# Shaping a minibinder against glycerol-3-phosphate cytidylyltransferase

The target is glycerol-3-phosphate cytidylyltransferase from Pseudomonadota. Its site spans several strands, the neighboring loops and a helix.

Target sequence: MQAGMMARNTGKQPPRLGGTIGAFDMLHVGHLRFLQLARSRCDFLRVGVGSDRLLQHSKHLKPVIDEQQRCELLRGLSCVNDVLVFDIGLDQTDAAVDFLCAWPIHVFFVSEDWAGSQRFKTLEPALLEKGIVCEWLPYTAGISSSDIRQRLERDHQ

Starting binder, 66 residues in three helices: MLTKEELKKNYKELIKVMLKNGFSLEEIQESLFESYNGDEERYEIALEVAEEIVEEFEKEEKEKEQ

The two are predicted to dock like this:
């Protein structure tokens, strides 16, 4: 075994810091399954919750659950080790790269739902240049915020 | 670009949360060093933060004994 790169008493690999960013509004099992999968691929999972300001600005919709409550819900999940409020749009590549490098993280987990998006065509190579690997995770179907809103609209008819 | 003070705040928060999750200071320092990708300024800031956290950790341990 080589010295200097081992971790956790038997290996010398440093703890792998994972990160992901999302709205996480109306926390549901789709979110949980994604986060559990991300946690299985790192030693420490950090989650950035999009601020109320960022989501309203970028999506023109006020989140149903405010950012403080969204953070509190995520902090209650055993697969999530750290939570902060994220206030930088991922479409601002330079600022997003600077933040992710300084967070810091080694791997950035992204839902495959975003594959091929213009946003990640510039972001992913910029992150890789700084040593942050993007890992694309399947979104596990079951429920989504859109599904919840549709069910609520039907039930009130 | 983040300021030196913002980077120090980020590193201190990471170190504290990782300690609460059972990681050793050595493991945490190795994780910070791995994230540098040749950025000497961040390396120097991480060394400074590590020294400050060691001092804070030792102070907190003494206060718990009272």
């Amino acid at each position: 075994m080589q010295a200097g790169m081992m971790a956790r008493n038997t290996g010398k690999q440093p703890p792998r810091l994972g990160g992901t960013i999302g709205a996480f509004d109306m926390l549901h099992v789709g979110h949980l399954r994604f986060l559990q999968l991300a946690r299985s691929r790192c030693d420490f999972l950090r989650v950035g919750v999009g601020s109320d300001r960022l989501l309203q600005h970028s999506k023109h919709l006020k989140p149903v659950i405010d950012e403080q409550q969204r953070c509190e819900l995520l902090r209650g999940l055993s697969c999530v080790n750290d939570v902060l409020v994220f206030d930088i749009g991922l479409d601002q590549t330079d600022a997003a790269v600077d933040f992710l490098c300084a967070w810091p993280i080694h791997v950035f987990f992204v839902s495959e739902d975003w594959a091929g998006s213009q946003r990640f065509k510039t972001l992913e190579p910029a992150l890789l240049e700084k040593g942050i690997v993007c890992e694309w995770l399947p979104y596990t179907a079951g429920i989504s915020s859109s599904d919840i809103r549709q069910r609520l609209e039907r039930d009130h008819q | 670009m983040l300021t030196k003070e913002e980077l120090k705040k980020n590193y201190k928060e990471l170190i504290k949360v990782m300690l609460k999750n059972g990681f050793s200071l050595e493991e945490i320092q190795e994780s910070l060093f791995e994230s540098y990708n040749g950025d000497e300024e961040r390396y120097e800031i991480a060394l400074e933060v590590a020294e400050e956290i060691v001092e804070e950790f030792e102070k907190e341990e003494k206060e718990k004994e009272q």

Nobody has measured binding here; every structure and outcome comes from computational prediction. Each variant mutates the binder and is compared with the incumbent, the best design up to that point.

## The faces of helices 1 and 2

Q: What do asparagine 10 to leucine, leucine 14 to histidine and serine 35 to alanine do to affinity?

A: They lower predicted affinity. Binder position 10 trades its hydrogen bond to the target's Ala102 backbone for contact with target Phe99. His14 keeps leucine's target neighbors, Phe44, Arg46 and Pro104, and bonds to the target's Trp103 backbone. Ala35 stays against target Pro104. The binder repositions, and no single mutation can be blamed.

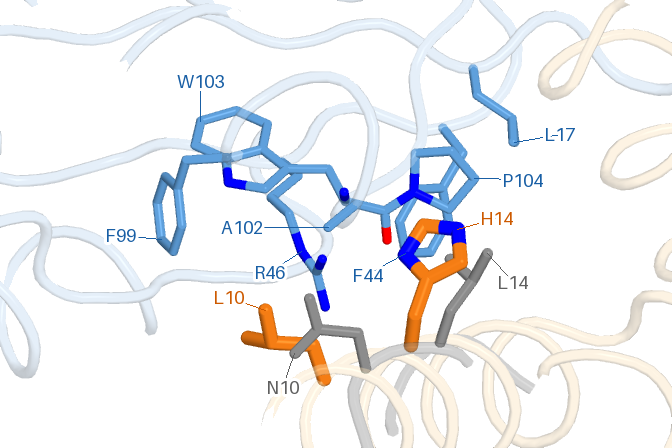
Leucine 14 to histidine and asparagine 10 to leucine near target Phe44, Phe99 and Pro104, with old side chains gray, new ones orange and target residues blue. Each close-up shows one of several predicted models, with close polar atoms joined by dashes; a bond that most other predictions lack is treated as absent in the text.

Q: Do glutamate 13 to histidine and glutamate 30 to glutamine make a weaker binder?

A: No, a stronger one is predicted, and both carry forward. Glu13 in helix 1 had no lasting partner, whereas His13 hydrogen-bonds to target Asp82. Gln30 in helix 2 keeps glutamate's contact with target Pro14. Replacing an acid near Asp82 with a hydrogen-bond donor plausibly helps, though it is not tested alone.

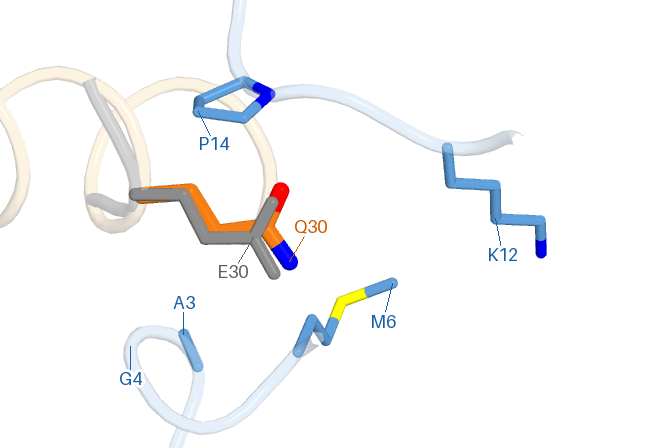
Glutamate 30 to glutamine beside target Lys12 and Pro14.

Q: How do valine 17 to alanine and glutamate 34 to isoleucine rate: helpful, harmful or neutral?

A: About neutral in the prediction, so the incumbent stays. The smaller Ala17 only grazes target Phe44 and Asp82, which valine rested against. Ile34 retains target His106 and also reaches target Pro14. A loss and a gain may cancel, or both may matter little.

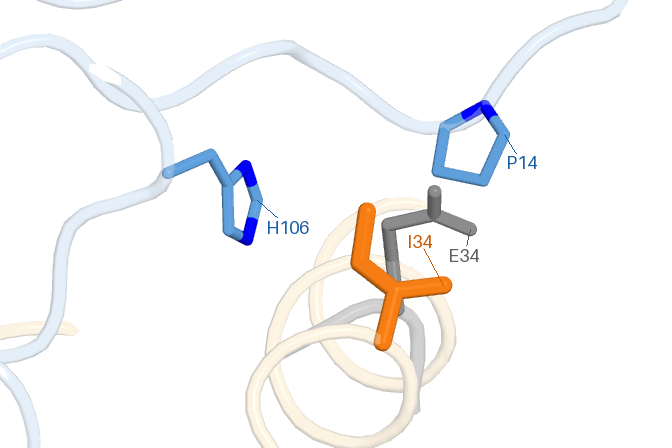
Glutamate 34 to isoleucine with target Pro14 and His106.

Q: What happens to affinity with leucine 7 to tryptophan and glutamine 30 to leucine?

A: Predicted affinity holds roughly steady, and neither is kept. In helix 1, the much larger Trp7 finds only leucine's old partner, target Ala102. Leu30 adds target Lys12 to the contact with target Pro14, without evident benefit.

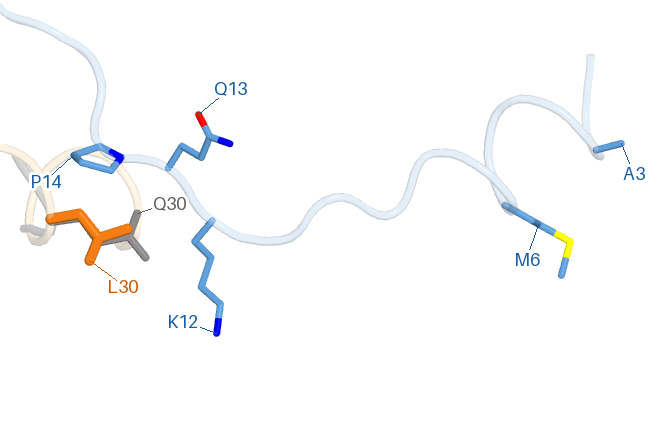
Glutamine 30 to leucine near target Lys12, Gln13 and Pro14.

Q: How, briefly, do glutamine 30 to leucine and glutamate 34 to methionine change binding?

A: They leave modelled binding about as it is, and the incumbent stands. Leu30 meets target Pro14 as glutamine did, while Met34 extends from target His106 to that same proline. Extra hydrophobic surface against this loop seems insufficient by itself.

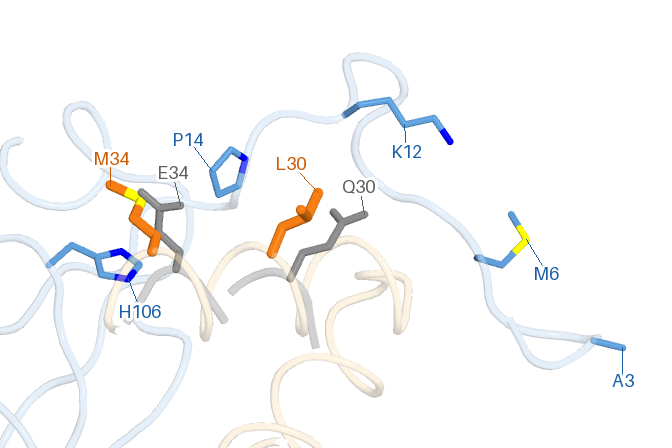
Glutamine 30 to leucine and glutamate 34 to methionine around target Pro14 and His106.

Q: Is the binder worse than the incumbent after leucine 14 to phenylalanine, valine 17 to alanine and glutamate 34 to isoleucine?

A: No, it is predicted to bind better, and all three carry forward. Phe14 keeps target Phe44, Arg46 and Pro104 and adds target Leu17. Ala17 sits against target Phe44 and Asp82, and Ile34 spans target Pro14 and His106. Those two mutations were neutral as a pair, so phenylalanine makes the difference in this background. Its broad ring probably fills the largely hydrophobic patch more fully than leucine.

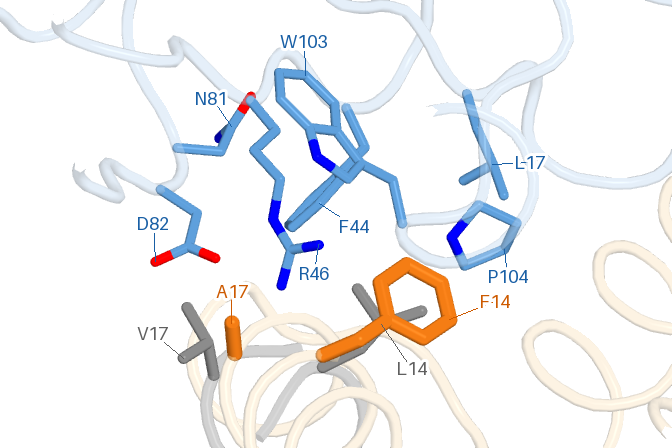
Leucine 14 to phenylalanine and valine 17 to alanine facing target Leu17, Phe44, Arg46 and Pro104.

## The loops and the rim

Q: What do glutamate 27 to methionine and serine 35 to isoleucine do to affinity?

A: They lower predicted affinity sharply. Met27 in helix 2 preserves contact with target Pro15. Ile35 touches target Pro104 and His106 but lacks serine's hydrogen bond to that histidine. Binder Leu32 and Tyr36 lose target Pro104, and binder Ile34 loses target His106, suggesting that the branched side chain crowds this spot.

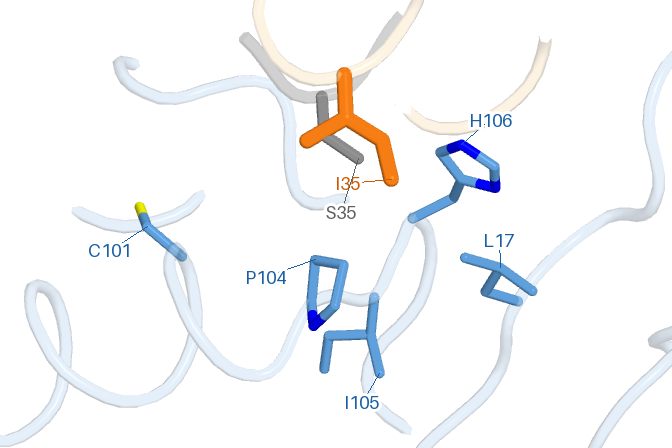
Serine 35 to isoleucine beside target Pro104, Ile105 and His106.

Q: Do alanine 17 to asparagine and arginine 42 to lysine make a weaker binder?

A: Yes, weaker by prediction. Asn17 gains a hydrogen bond to target Asp82 but leaves target Phe44, and binder Asn21 loses its bond to the target's Asn81 backbone. In helix 3, Arg42 formed a salt bridge with target Asp98, while Lys42 finds no stable partner. Keeping the charge does not preserve the bridge, perhaps because lysine lacks arginine's reach and forked tip.

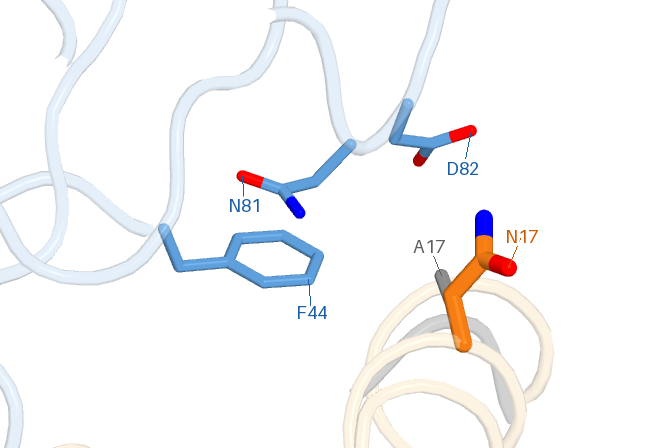
Alanine 17 to asparagine with target Phe44, Asn81 and Asp82.

Q: How do leucine 2 to tyrosine and glutamate 27 to threonine rate: helpful, harmful or neutral?

A: Harmful to predicted binding. Near the binder's N-terminus, Tyr2 lies against target Phe99 and Ala102, giving up the backbone hydrogen bond that Leu2 made to target Asp98. Thr27 still meets target Pro15. Binder Tyr11 loses target Ala102 and binder Gln30 loses target Pro14, so either mutation could be responsible.

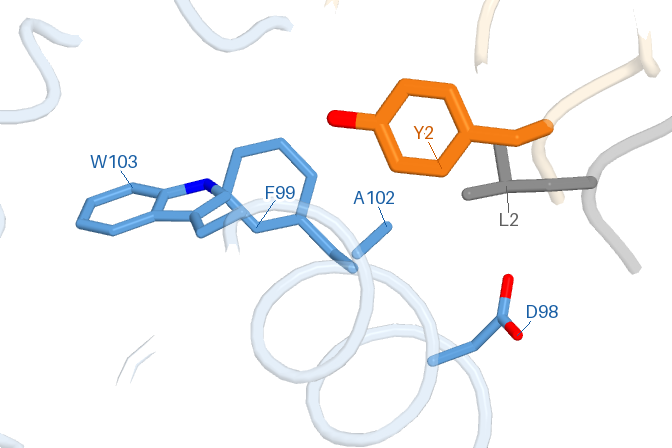
Leucine 2 to tyrosine near target Asp98, Phe99 and Ala102.

Q: What happens to affinity with leucine 2 to glycine and serine 24 to glycine?

A: Predicted affinity falls steeply. Gly2 lets go of target Asp98, while position 24, in the loop before helix 2, has no persistent target contact either way. The binder settles differently, and its Asn21 and Ser31 lose hydrogen bonds to the target backbone at Asn81 and Pro15. Glycine's flexibility may loosen the loops that position the helices.

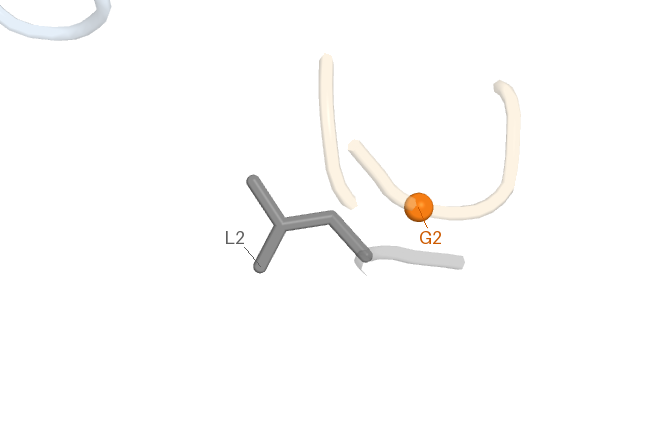
Leucine 2 to glycine, with the old binder overlaid on the new pose and no target residue near enough to draw.

Q: How, briefly, do phenylalanine 23 to isoleucine, glutamate 27 to glutamine and isoleucine 34 to valine change binding?

A: They erode predicted binding severely. Previously, the binder's loop residue Phe23 covered target Pro15, Asp43 and Phe44, Glu27 met target Pro15, and Ile34 met target Pro14 and His106. The variant cannot be placed reliably, so its contacts cannot explain the result. Losing the aromatic ring is one possible cause.

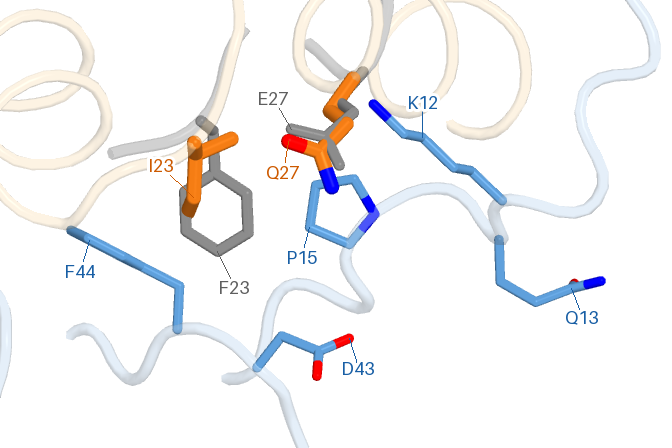
Phenylalanine 23 to isoleucine and glutamate 27 to glutamine near target Pro15, Asp43 and Phe44.

## Around the target's Phe99 and Pro104

Q: Is the binder worse than the incumbent after asparagine 10 to leucine and isoleucine 45 to leucine?

A: No, it is expected to bind better, and both carry forward. Asn10 only brushed target Arg46, Ala102 and Trp103, whereas Leu10 nestles against target Phe99 and Ala102, a natural match for a nonpolar side chain. Position 45 in helix 3 stays off the interface but could act through the fold. Leu10 also appeared in the first variant, whose companion mutations may have masked a benefit.

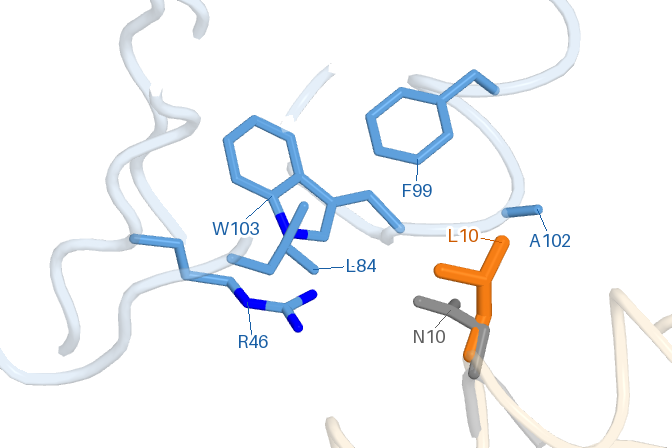
Asparagine 10 to leucine with target Phe99, Ala102 and Trp103.

Q: What do phenylalanine 14 to histidine and serine 35 to alanine do to affinity?

A: They lower predicted affinity greatly. His14 keeps all of phenylalanine's neighbors and adds target Trp103. Ala35 touches target Pro104 but loses serine's hydrogen bond to target His106, and binder Ser31 loses its bond to the target's Pro15 backbone. Touching the same residues with a more polar ring may be a poor substitute.

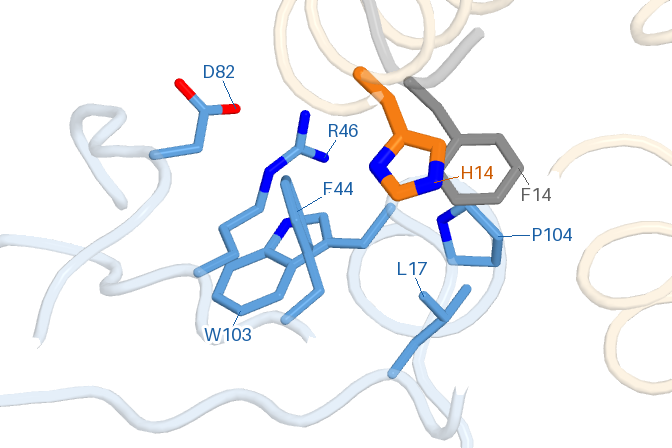
Phenylalanine 14 to histidine among target Leu17, Phe44, Trp103 and Pro104.

Q: Do phenylalanine 14 to histidine and glutamate 27 to aspartate make a weaker binder?

A: Yes, a much weaker one is predicted. His14 hydrogen-bonds to target Arg46 but loses target Phe44. Asp27 keeps target Pro15 and gains a salt bridge with target Lys12. Meanwhile binder Ser31 loses its hydrogen bonds to target Pro15 and His106, and the new polar contacts apparently do not compensate.

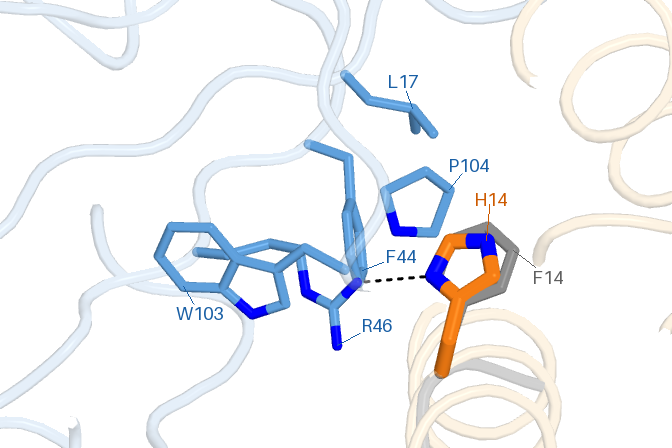
Phenylalanine 14 to histidine with target Phe44, Arg46 and Pro104.

Q: How do phenylalanine 14 to histidine and tyrosine 36 to phenylalanine rate: helpful, harmful or neutral?

A: Very harmful in the prediction. His14 again exchanges target Phe44 for a hydrogen bond to target Arg46. In the loop after helix 2, Phe36 reaches target Ala102 and Pro104, where Tyr36 had no lasting contact, but this does not rescue the variant.

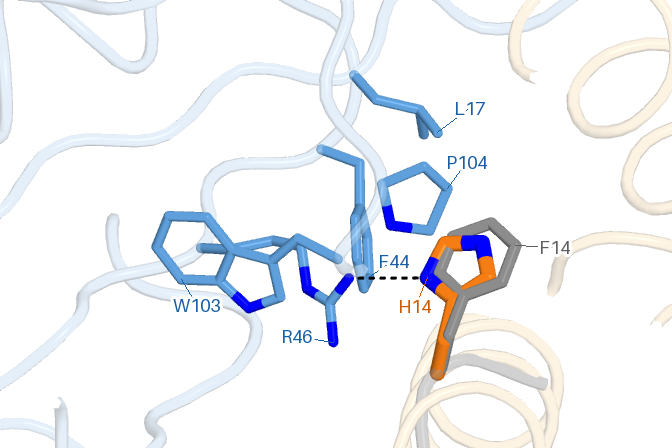
Phenylalanine 14 to histidine beside target Leu17, Phe44 and Arg46.

Q: What happens to affinity with phenylalanine 14 to histidine and glutamate 63 to alanine?

A: Predicted affinity drops far. Position 63, late in helix 3, has no regular target contact before or after. His14 once more bonds to target Arg46 and leaves target Phe44, making it the likely cause. Burying a smaller, polar ring probably costs more than its hydrogen bond returns.

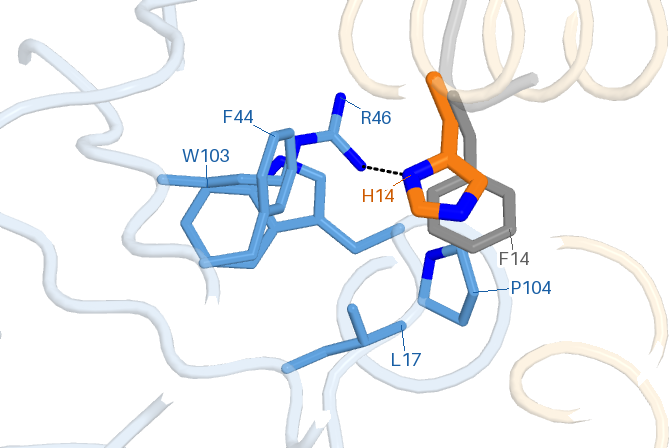
Phenylalanine 14 to histidine facing target Phe44, Arg46 and Trp103.

Q: How, briefly, do phenylalanine 14 to histidine, glutamate 27 to aspartate and serine 35 to alanine change binding?

A: They erode modelled binding heavily. His14 bonds to target Arg46 and the target's Trp103 backbone but loses target Phe44. Asp27 retains target Pro15, Ala35 trades the bond to target His106 for contact with target Pro104, and binder Leu10 loses target Ala102. Even extra hydrogen bonding seems unable to replace phenylalanine.

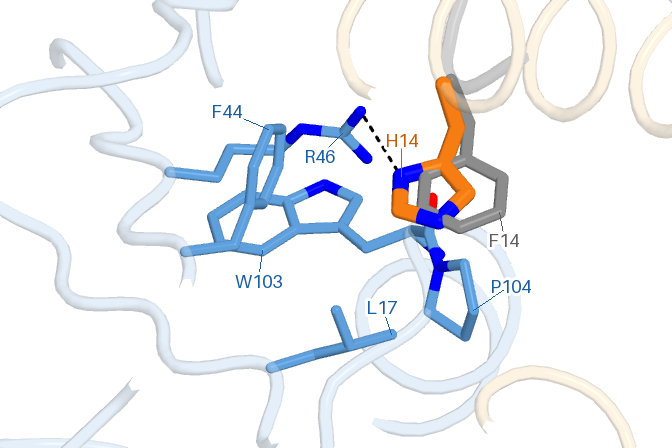
Phenylalanine 14 to histidine near target Arg46, Trp103 and Pro104.

Q: Is the binder worse than the incumbent after glutamate 27 to aspartate and tyrosine 36 to phenylalanine?

A: Yes, it is predicted to bind worse. Asp27 adds a salt bridge with target Lys12 while keeping target Pro15, and Phe36 gains target Ala102. These gains leave the decline unexplained. It is milder than when either mutation accompanies His14, which further implicates that histidine.

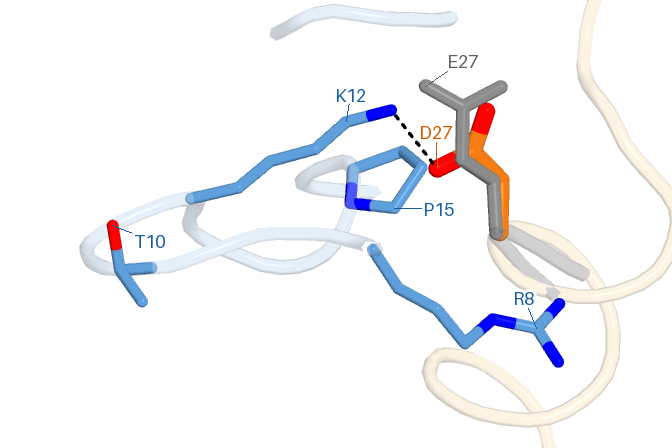
Glutamate 27 to aspartate with target Lys12 and Pro15.

## What the target wants

The best design is the variant that introduces Leu10 and Leu45, inheriting His13, Phe14, Ala17, Gln30 and Ile34. It is predicted to bind far better than the start, with a confidently modelled interface.

Final sequence: MLTKEELKKLYKHFIKAMLKNGFSLEEIQQSLFISYNGDEERYELALEVAEEIVEEFEKEEKEKEQ

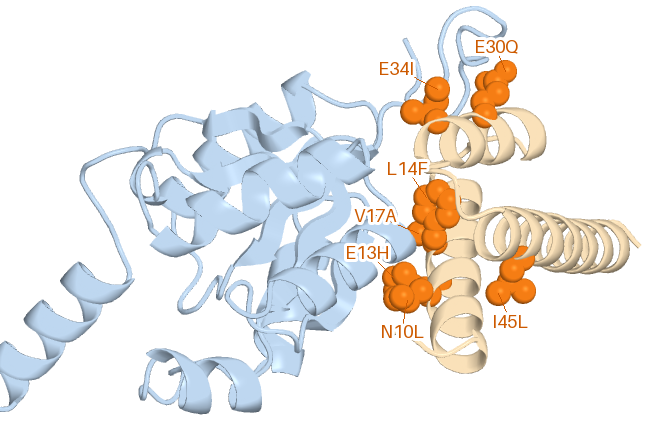
The final complex, with the target pale blue, the binder pale orange and side chains that differ from the start as orange spheres.

The predictions favor a hydrophobic center. Binder Phe14 has the clearest support, covering target Leu17, Phe44, Arg46 and Pro104, with binder Met18 and Phe23 alongside on target Pro15 and Phe44. Leucine at binder position 10 appears to suit target Phe99 and Ala102.

Around that center, the favored design keeps specific polar pairs: binder His13 with target Asp82, binder Asn21 with target Asn81, binder Ser31 and Ser35 with target His106, and binder Arg42 with target Asp98. Binder positions 30 and 34 tolerate both polar and nonpolar side chains.

Above all, the predictions argue against histidine at binder position 14. With less certainty, since the mutations came in groups, they also disfavor bulk at position 35, glycine at 2 and 24, and replacing the binder's Phe23, Glu27 or Arg42.